# Mutations at an antibody interface with ribosomal protein bL17

The target is bL17, a protein of the large ribosomal subunit, from an unclassified Chloroflexota bacterium. The site is a lysine-rich helical surface with exposed hydrophobic side chains, bordered by polar loops. The binder is an antibody Fv.

Target sequence: MKHKIQRRRFDMPTSQRMAMLRNLTTDVLKYGYVKTTEARAKELRRLVDRMITLGKKDNYESKKKASGFIYDKNTVKKLFIEIAPKYSDRNGGYTRVIKLPNRKGDDSKMARIELV

Starting Fv: VH: EVQLQESGPSLVKPSQTLSLTCSVTGDSGTKAKWSWIRKFPGNKLEYMGYIIYDGDTNYHPSLKSRISITRDTSKNQYYLQLNSVTTEDTATYYCARISRGYWGQGTSVTVSS VL: DIVLTQSPATLSVTPGDSVSLSCRASQSVGFFYHWYQQKSHESPRLLIKYADFKESGIPSRFSGSGSGTDFTLSINSVETEDFGMYFCQQILDSLYTFGGGTKLEIK

Folding the sequences together gives this model.
């Protein structure tokens, strides 16, 4: 019997998962949306909401946390200048998740997460 | 759009309390810092302190014993009190929302006998 | 306390000159700083926010650069309406301190 090469892991190590989530969160803030798996999109809602909440606050700790999480410095600026001010009168619910057709290769449930 | 307007006396005697009002119209940003700044003769700017919607304040250390910033959220007004003024408190006083770059016109206050 | 030191205190130039105004912070503020212009008898005017993001209506001759502790405001080909005071301001810490200012004046 041939040994099938399984994916090296079915769970991501914590540090790799956070790096992926930080990249996707940065992309949502930078581009306004990302297409990803439905499971990841649901997780991204919390992270994007947290970043926008930090961007609405005008204190040192919030600026430090946002700058430490978002990789792209220009995206941090955009968060404070443009994105967060748009939501000054709203508490939470800054994104929507839109189901997409399943991905052809592996039939994964796909979604688009976007800023509202 | 947000507009800020300072009001209060233009002349205050030494040892009295300076009281100024900032009236805000337009944007109702509830998490904003509403700041007081003054400009001395000679063009030096001093950040005096701020208040946020929930009432938390922060004051410049040199003013901490004499300054009070309060608000009335129903009127969208912010108040500066500076106790025991001297002639060195003569300045133009501004209210501002610094992170957005919104400034009032300023009000000139002279402290003199 | 984050202290901002501006230099020079006064800069005398002829219209058409290009200039650089310096601001140095006592500790890093990253890109959390603004540049203001203030002309006589006017409120401060926000020029550039967050190091290099030009405010709406600000002429293209103005630009900002630097992050951390050393910042520069550049004015290419100074015009007569540009004379006045220029302030840097850190917005990282809660007591948004100002630099001492640079006076841009006609030679």
């Amino acid at each position: 019997m041939k040994h099938k090469i399984q994916r090296r892991r079915f769970d991501m190590p914590t540090s790799q998962r956070m790096a992926m989530l930080r990249n996707l969160t940065t992309d949502v803030l930078k581009y306004g949306y990302v297409k990803t798996t439905e499971a990841r999109a649901k997780e991204l809602r919390r992270l994007v909401d947290r970043m926008i909440t930090l961007g609405k606050k005008d204190n040192y700790e919030s600026k430090k946390k946002a700058s430490g999480f978002i990789y792209d410095k220009n995206t941090v600026k955009k968060l404070f200048i443009e994105i967060a001010p748009k939501y000054s009168d709203r508490n939470g619910g800054y994104t929507r998740v839109i189901k997409l057709p399943n991905r052809k290769g592996d039939d994964s449930k796909m979604a688009r997460i976007e800023l509202v | 759009e947000v507009q800020l307007q300072e009001s209060g006396p233009s002349l205050v005697k030494p040892s009295q309390t300076l009281s100024l009002t900032c009236s805000v119209t337009g944007d109702s940003g509830t998490k904003a810092k509403w700041s007081w700044i003054r400009k001395f003769p000679g063009n030096k700017l001093e950040y005096m302190g701020y208040i946020i919607y929930d009432g938390d304040t922060n004051y410049h250390p040199s003013l901490k014993s004499r300054i009070s910033i309060t608000r009335d959220t129903s009127k969208n007004q912010y108040y500066l009190q500076l106790n025991s003024v001297t002639t060195e408190d003569t300045a133009t006083y501004y209210c501002a929302r610094i992170s957005r770059g919104y400034w009032g016109q300023g009000t000139s206050v002279t402290v003199s006998s | 306390d984050i202290v901002l030191t501006q230099s020079p205190a006064t800069l005398s130039v002829t219209p058409g000159d290009s200039v650089s105004l310096s601001c140095r912070a006592s500790q890093s503020v990253g890109f959390f700083y603004h540049w203001y212009q203030q002309k006589s008898h006017e409120s401060p005017r926000l020029l550039i926010k967050y190091a290099d993001f030009k405010e709406s209506g600000i002429p293209s001759r103005f630009s900002g650069s630097g992050s951390g502790t050393d910042f520069t405001l550049s004015i290419n080909s100074v015009e007569t309406e540009d004379f006045g005071m220029y302030f840097c301001q850190q917005i990282l810490d809660s007591l948004y301190t100002f630099g001492g200012g640079t006076k841009l004046e006609i030679k």

Residues are numbered sequentially along each chain, not by an antibody scheme. All structures are predicted, and changes in binding come from a computational model's assessment of them, not from measurement. Each step tests a mutation on the reference, the best design up to that point.

## The light chain around target Tyr60 and Lys63

Step 1 makes light-chain S94D in CDR-L3, and predicted affinity is much higher. Ser94 has no persistent contact, whereas Asp94 lies against target Asn59 and hydrogen-bonds to the backbone of target Tyr60. A carboxylate is a good partner for a backbone amide and plausibly anchors the loop. Light-chain Tyr50 also gains a backbone hydrogen bond to target Lys77. This design becomes the reference.

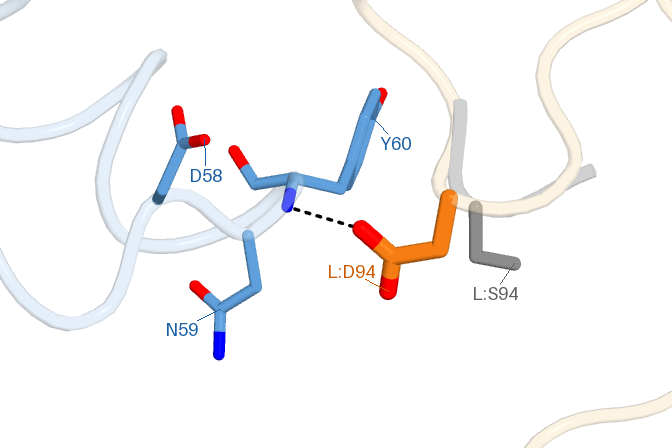
Light-chain S94D beside target Asp58, Asn59 and Tyr60, with the old side chain gray, the new one orange and target residues blue. In every panel, a dashed line is a polar contact in that particular model; some don't hold up in repeat predictions, and the text doesn't count them.

In step 2, light-chain F32E in CDR-L1 comes out far behind in the prediction. Phe32 rests against target Lys63 and Phe80. Glu32 forms a salt bridge with Lys63 but leaves Phe80, and light-chain Phe31 and Tyr50 also lose packing. Despite new heavy-chain contacts, the charge pair apparently cannot replace a ring within this aromatic cluster.

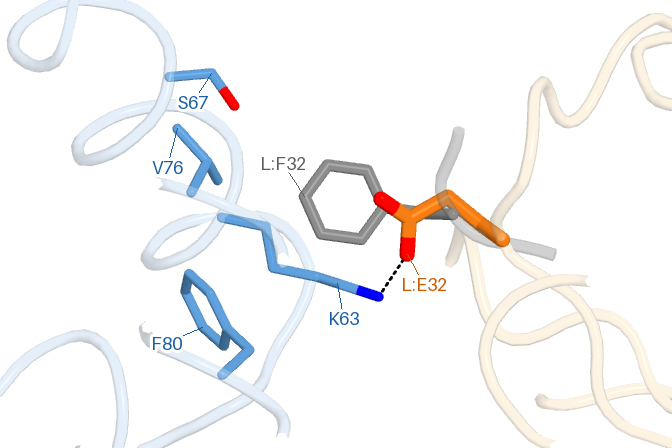
Light-chain F32E with target Lys63, Ser67, Val76 and Phe80.

Light-chain I91H, in step 3, leaves predicted binding essentially unchanged. This CDR-L3 position hydrogen-bonds to target Lys63 through its backbone. Histidine keeps that bond and adds another to the same lysine, which may bring little because solvent competes for such polar groups. The reference retains Ile91.

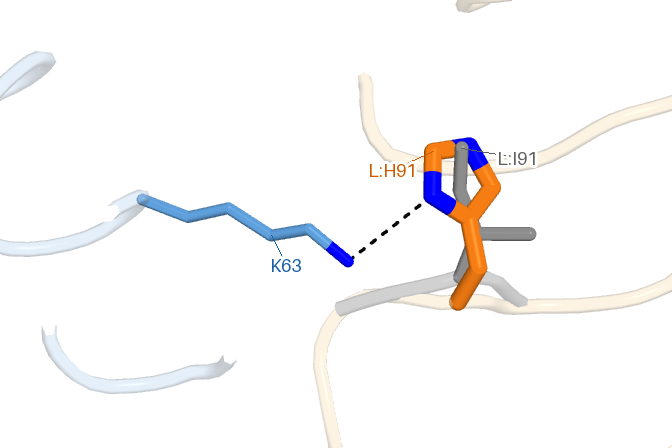
Light-chain I91H beside target Lys63.

Step 4 tests light-chain F32D, which is predicted to impair binding severely. The short aspartate gives up the ring's contacts with target Lys63 and Phe80 and makes no stable ones of its own. As with glutamate, light-chain Phe31 loses target Val76 and light-chain Tyr50 loses target Phe80, suggesting that Phe32 also supports its neighbours.

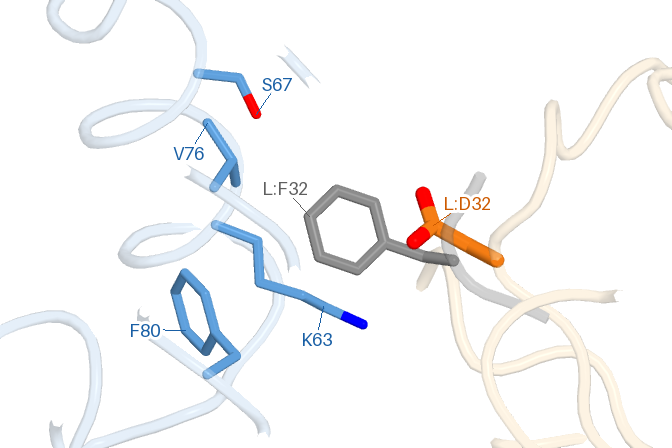
Light-chain F32D with target Lys63, Ser67, Val76 and Phe80.

## CDR-L2 and CDR-L3

In step 5, light-chain A51Y is greatly inferior by the score. Ala51, in CDR-L2, only grazes target Lys77. With tyrosine the model cannot place the complex reliably, so the new contacts are unknown. Crowding by the larger side chain is possible but not demonstrated.

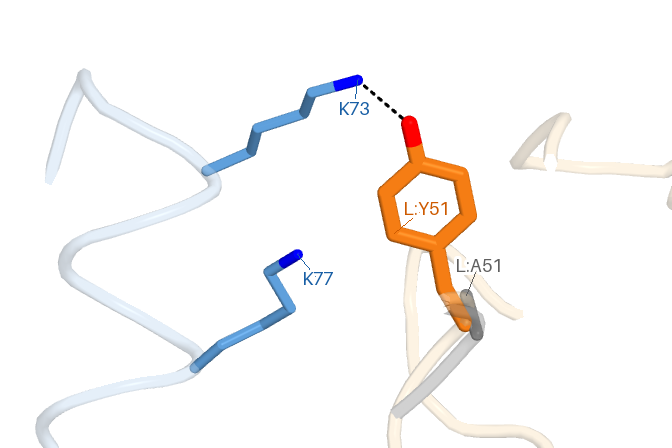
Light-chain A51Y near target Lys73 and Lys77.

Step 6 introduces light-chain Y96H in CDR-L3, and the prediction is about level. In the reference, Tyr96 has only marginal contact with target Asp58 and Lys63, and histidine merely brushes Lys63. Heavy-chain Lys33 gains a salt bridge with Asp58, without net benefit. With little at stake, the ring exchange seems tolerated, but it is not adopted.

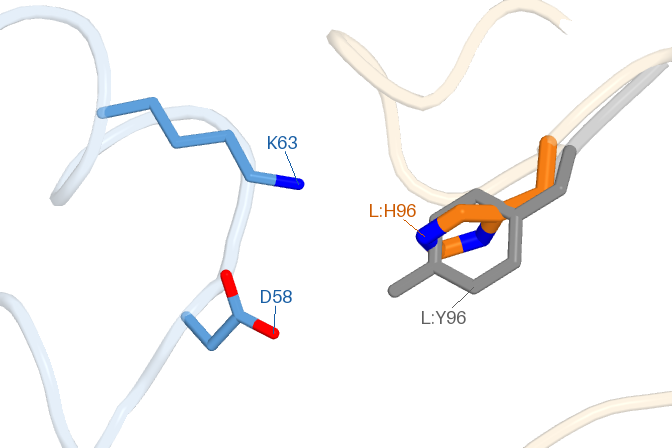
Light-chain Y96H near target Asp58 and Lys63.

Predicted affinity is lower with light-chain I91S, in step 7. The backbone hydrogen bond to target Lys63 survives, but light-chain Tyr50 loses both its hydrogen bond and its packing with target Lys77. Serine may be too small to brace the surrounding loops as isoleucine or histidine can.

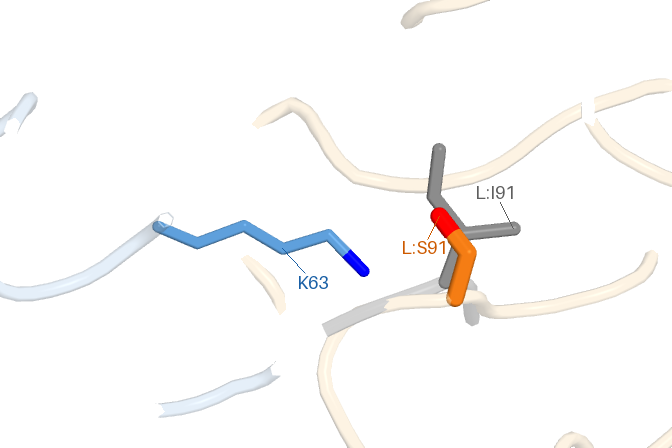
Light-chain I91S beside target Lys63.

Step 8, light-chain I91V, shows no appreciable difference by the score. Valine also keeps the backbone bond to target Lys63. Nearby, light-chain Asp93 gains packing on target Tyr60, while light-chain Asp94 loses its hydrogen bond to that residue. Together, the variants suggest that position 91 accepts varied chemistry given more bulk than serine. Isoleucine stays.

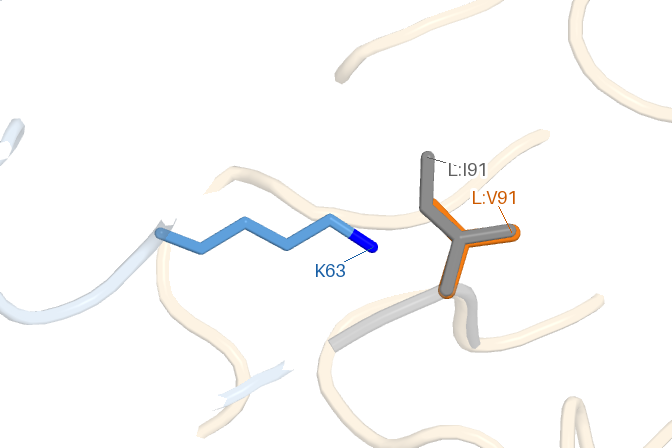
Light-chain I91V beside target Lys63.

## CDR-H1 at the target's Asp58 loop

In step 9, heavy-chain K33I is predicted to impair binding sharply. Lys33 donates a hydrogen bond to the backbone of target Asp58. Isoleucine has no side-chain donor and only skims target Lys57 and Asp58, making it a likely mismatch for this polar loop. Light-chain Tyr50 also loses its contacts with target Lys77.

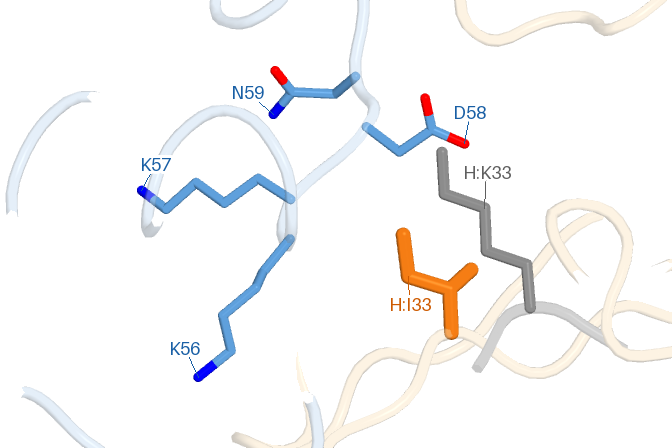
Heavy-chain K33I against target Lys56, Lys57, Asp58 and Asn59.

Heavy-chain K33N, in step 10, comes out behind in the prediction, though by less than isoleucine. Asparagine can donate hydrogen bonds, yet it too makes only glancing contact with target Lys57 and Asp58. The bond from light-chain Tyr50 to target Lys77 is again lost. Polarity alone appears insufficient without lysine's reach or charge, and Lys33 remains.

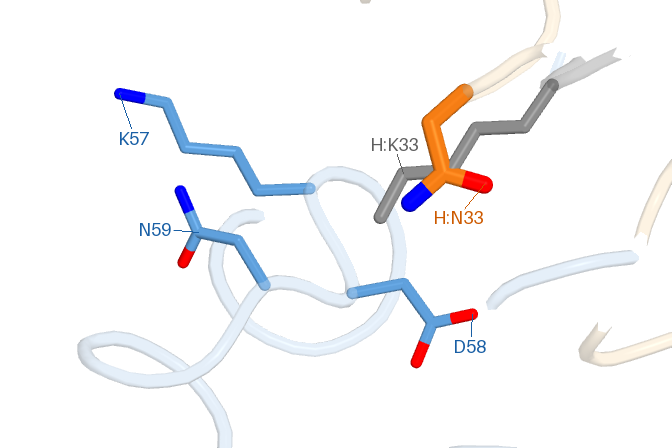
Heavy-chain K33N against target Lys57, Asp58 and Asn59.

## CDR-L2 on the helical face

Step 11 makes light-chain Y50Q, and predicted affinity is lower. Tyr50 spans target Lys77, Phe80 and Ile81 and forms a backbone hydrogen bond to Lys77. Glutamine retains only the Ile81 contact. A broad ring probably covers this largely nonpolar patch better than a flexible amide does.

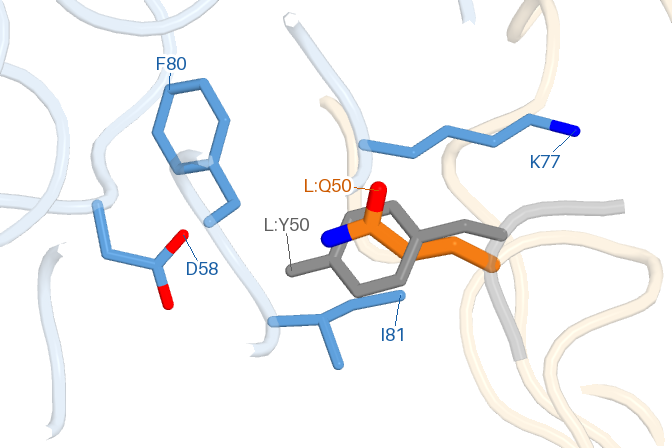
Light-chain Y50Q with target Lys77, Phe80 and Ile81.

In step 12, light-chain F53V is superior by the score. Both side chains lie against target Ile81, so a small aliphatic residue suffices for that contact. Light-chain Leu92 loses its packing on target Lys63, and no new contact accounts for the gain. Valine may simply fit more easily, and it is carried into the reference.

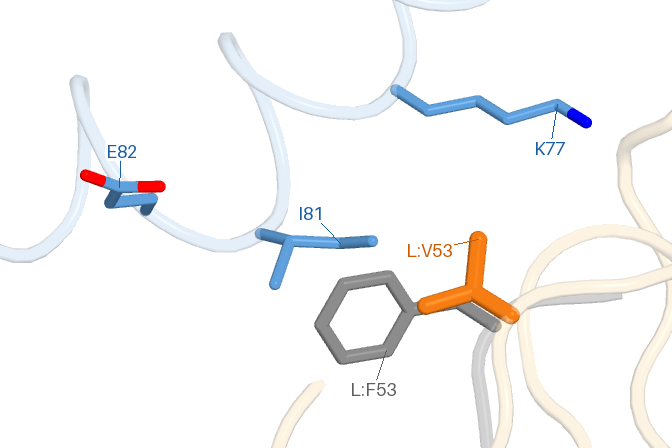
Light-chain F53V with target Lys77, Ile81 and Glu82.

## CDR-H3, CDR-L1 and CDR-H1

Heavy-chain I98K, in step 13, is predicted to improve binding. Neither side chain at this CDR-H3 position contacts the target consistently. Elsewhere, heavy-chain Ser99 hydrogen-bonds to target Asp58, heavy-chain Lys33 bonds to the backbone of target Lys57, and light-chain Leu92 returns to target Lys63. The benefit seems indirect, perhaps through loop positioning. The reference now includes Lys98.

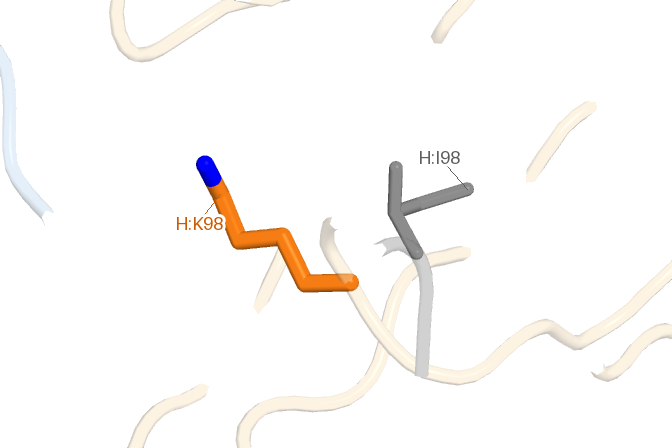
Heavy-chain I98K, with no target residue near enough to be shown.

Step 14 tests light-chain F32N, and predicted affinity is much lower. Asparagine has only slight contact with target Lys63 and none with target Phe80, which light-chain Tyr50 again loses too. Because a neutral residue fares as poorly as the two acids, the common cause is probably the missing ring and not an added charge.

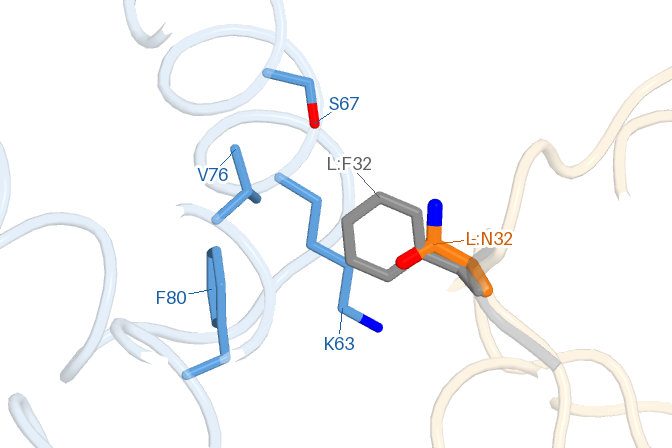
Light-chain F32N with target Lys63, Ser67, Val76 and Phe80.

In step 15, heavy-chain G29K in CDR-H1 has no clear effect on predicted binding. Gly29 makes no lasting contact, and lysine only grazes target Asp89. The charges are complementary, but no salt bridge forms, consistent with a flexible side chain at the rim. The mutation is not kept.

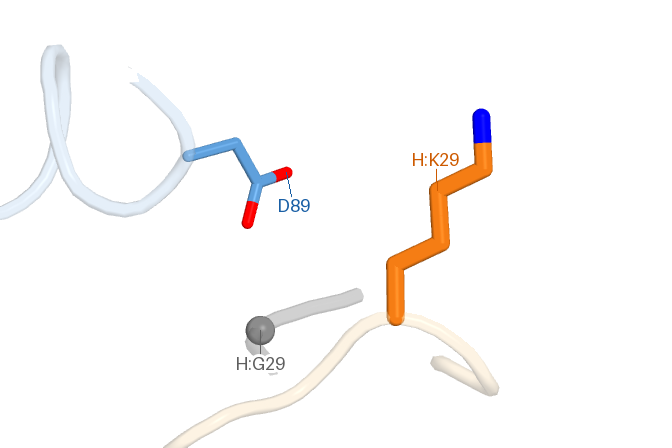
Heavy-chain G29K near target Asp89, with the previous binder overlaid on the new pose.

## The resulting interface

The best design is the reference from step 13, carrying light-chain S94D + F53V and heavy-chain I98K. It is far superior to the starting Fv by the score, and its interface is predicted with confidence.

Final Fv: VH: EVQLQESGPSLVKPSQTLSLTCSVTGDSGTKAKWSWIRKFPGNKLEYMGYIIYDGDTNYHPSLKSRISITRDTSKNQYYLQLNSVTTEDTATYYCARKSRGYWGQGTSVTVSS VL: DIVLTQSPATLSVTPGDSVSLSCRASQSVGFFYHWYQQKSHESPRLLIKYADVKESGIPSRFSGSGSGTDFTLSINSVETEDFGMYFCQQILDDLYTFGGGTKLEIK

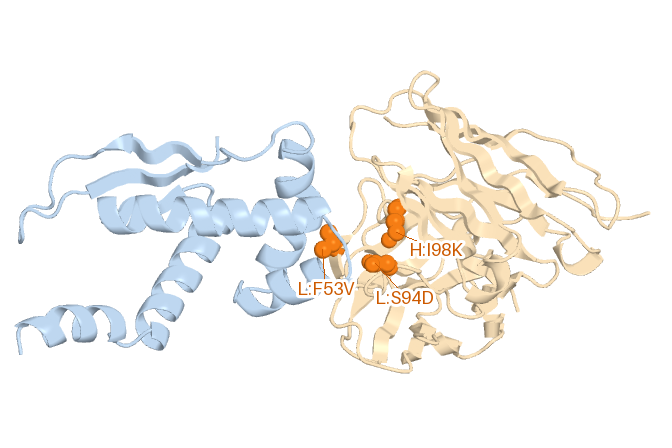
The final complex, with the target pale blue, the binder pale orange and side chains that differ from the start as orange spheres.

On the helical face, the predictions favor aromatic coverage. Light-chain Phe32 covers target Lys63 and Phe80, and light-chain Tyr50 covers target Lys77, Phe80 and Ile81. Light-chain Phe31, which packs against target Lys73, Val76 and Lys77, and light-chain Asp52, which pairs with Lys77, complete this patch but were not varied. At light-chain position 53, valine is preferred to phenylalanine.

Around the target's Asp58 loop, they favor polar side chains that reach the backbone: aspartate at light-chain position 94 for Tyr60, and lysine at heavy-chain position 33 for Lys57 or Asp58. Lysine at heavy-chain position 98 appears to help indirectly. Light-chain position 91 binds through its backbone in the models and accepts isoleucine, valine or histidine.

The predictions argue against tyrosine at light-chain position 51, serine at light-chain position 91, and shorter, uncharged replacements for heavy-chain Lys33. Most consistently, they disfavor trading the rings over target Phe80 for polar side chains, even when the exchange creates a salt bridge with one of the target's lysines.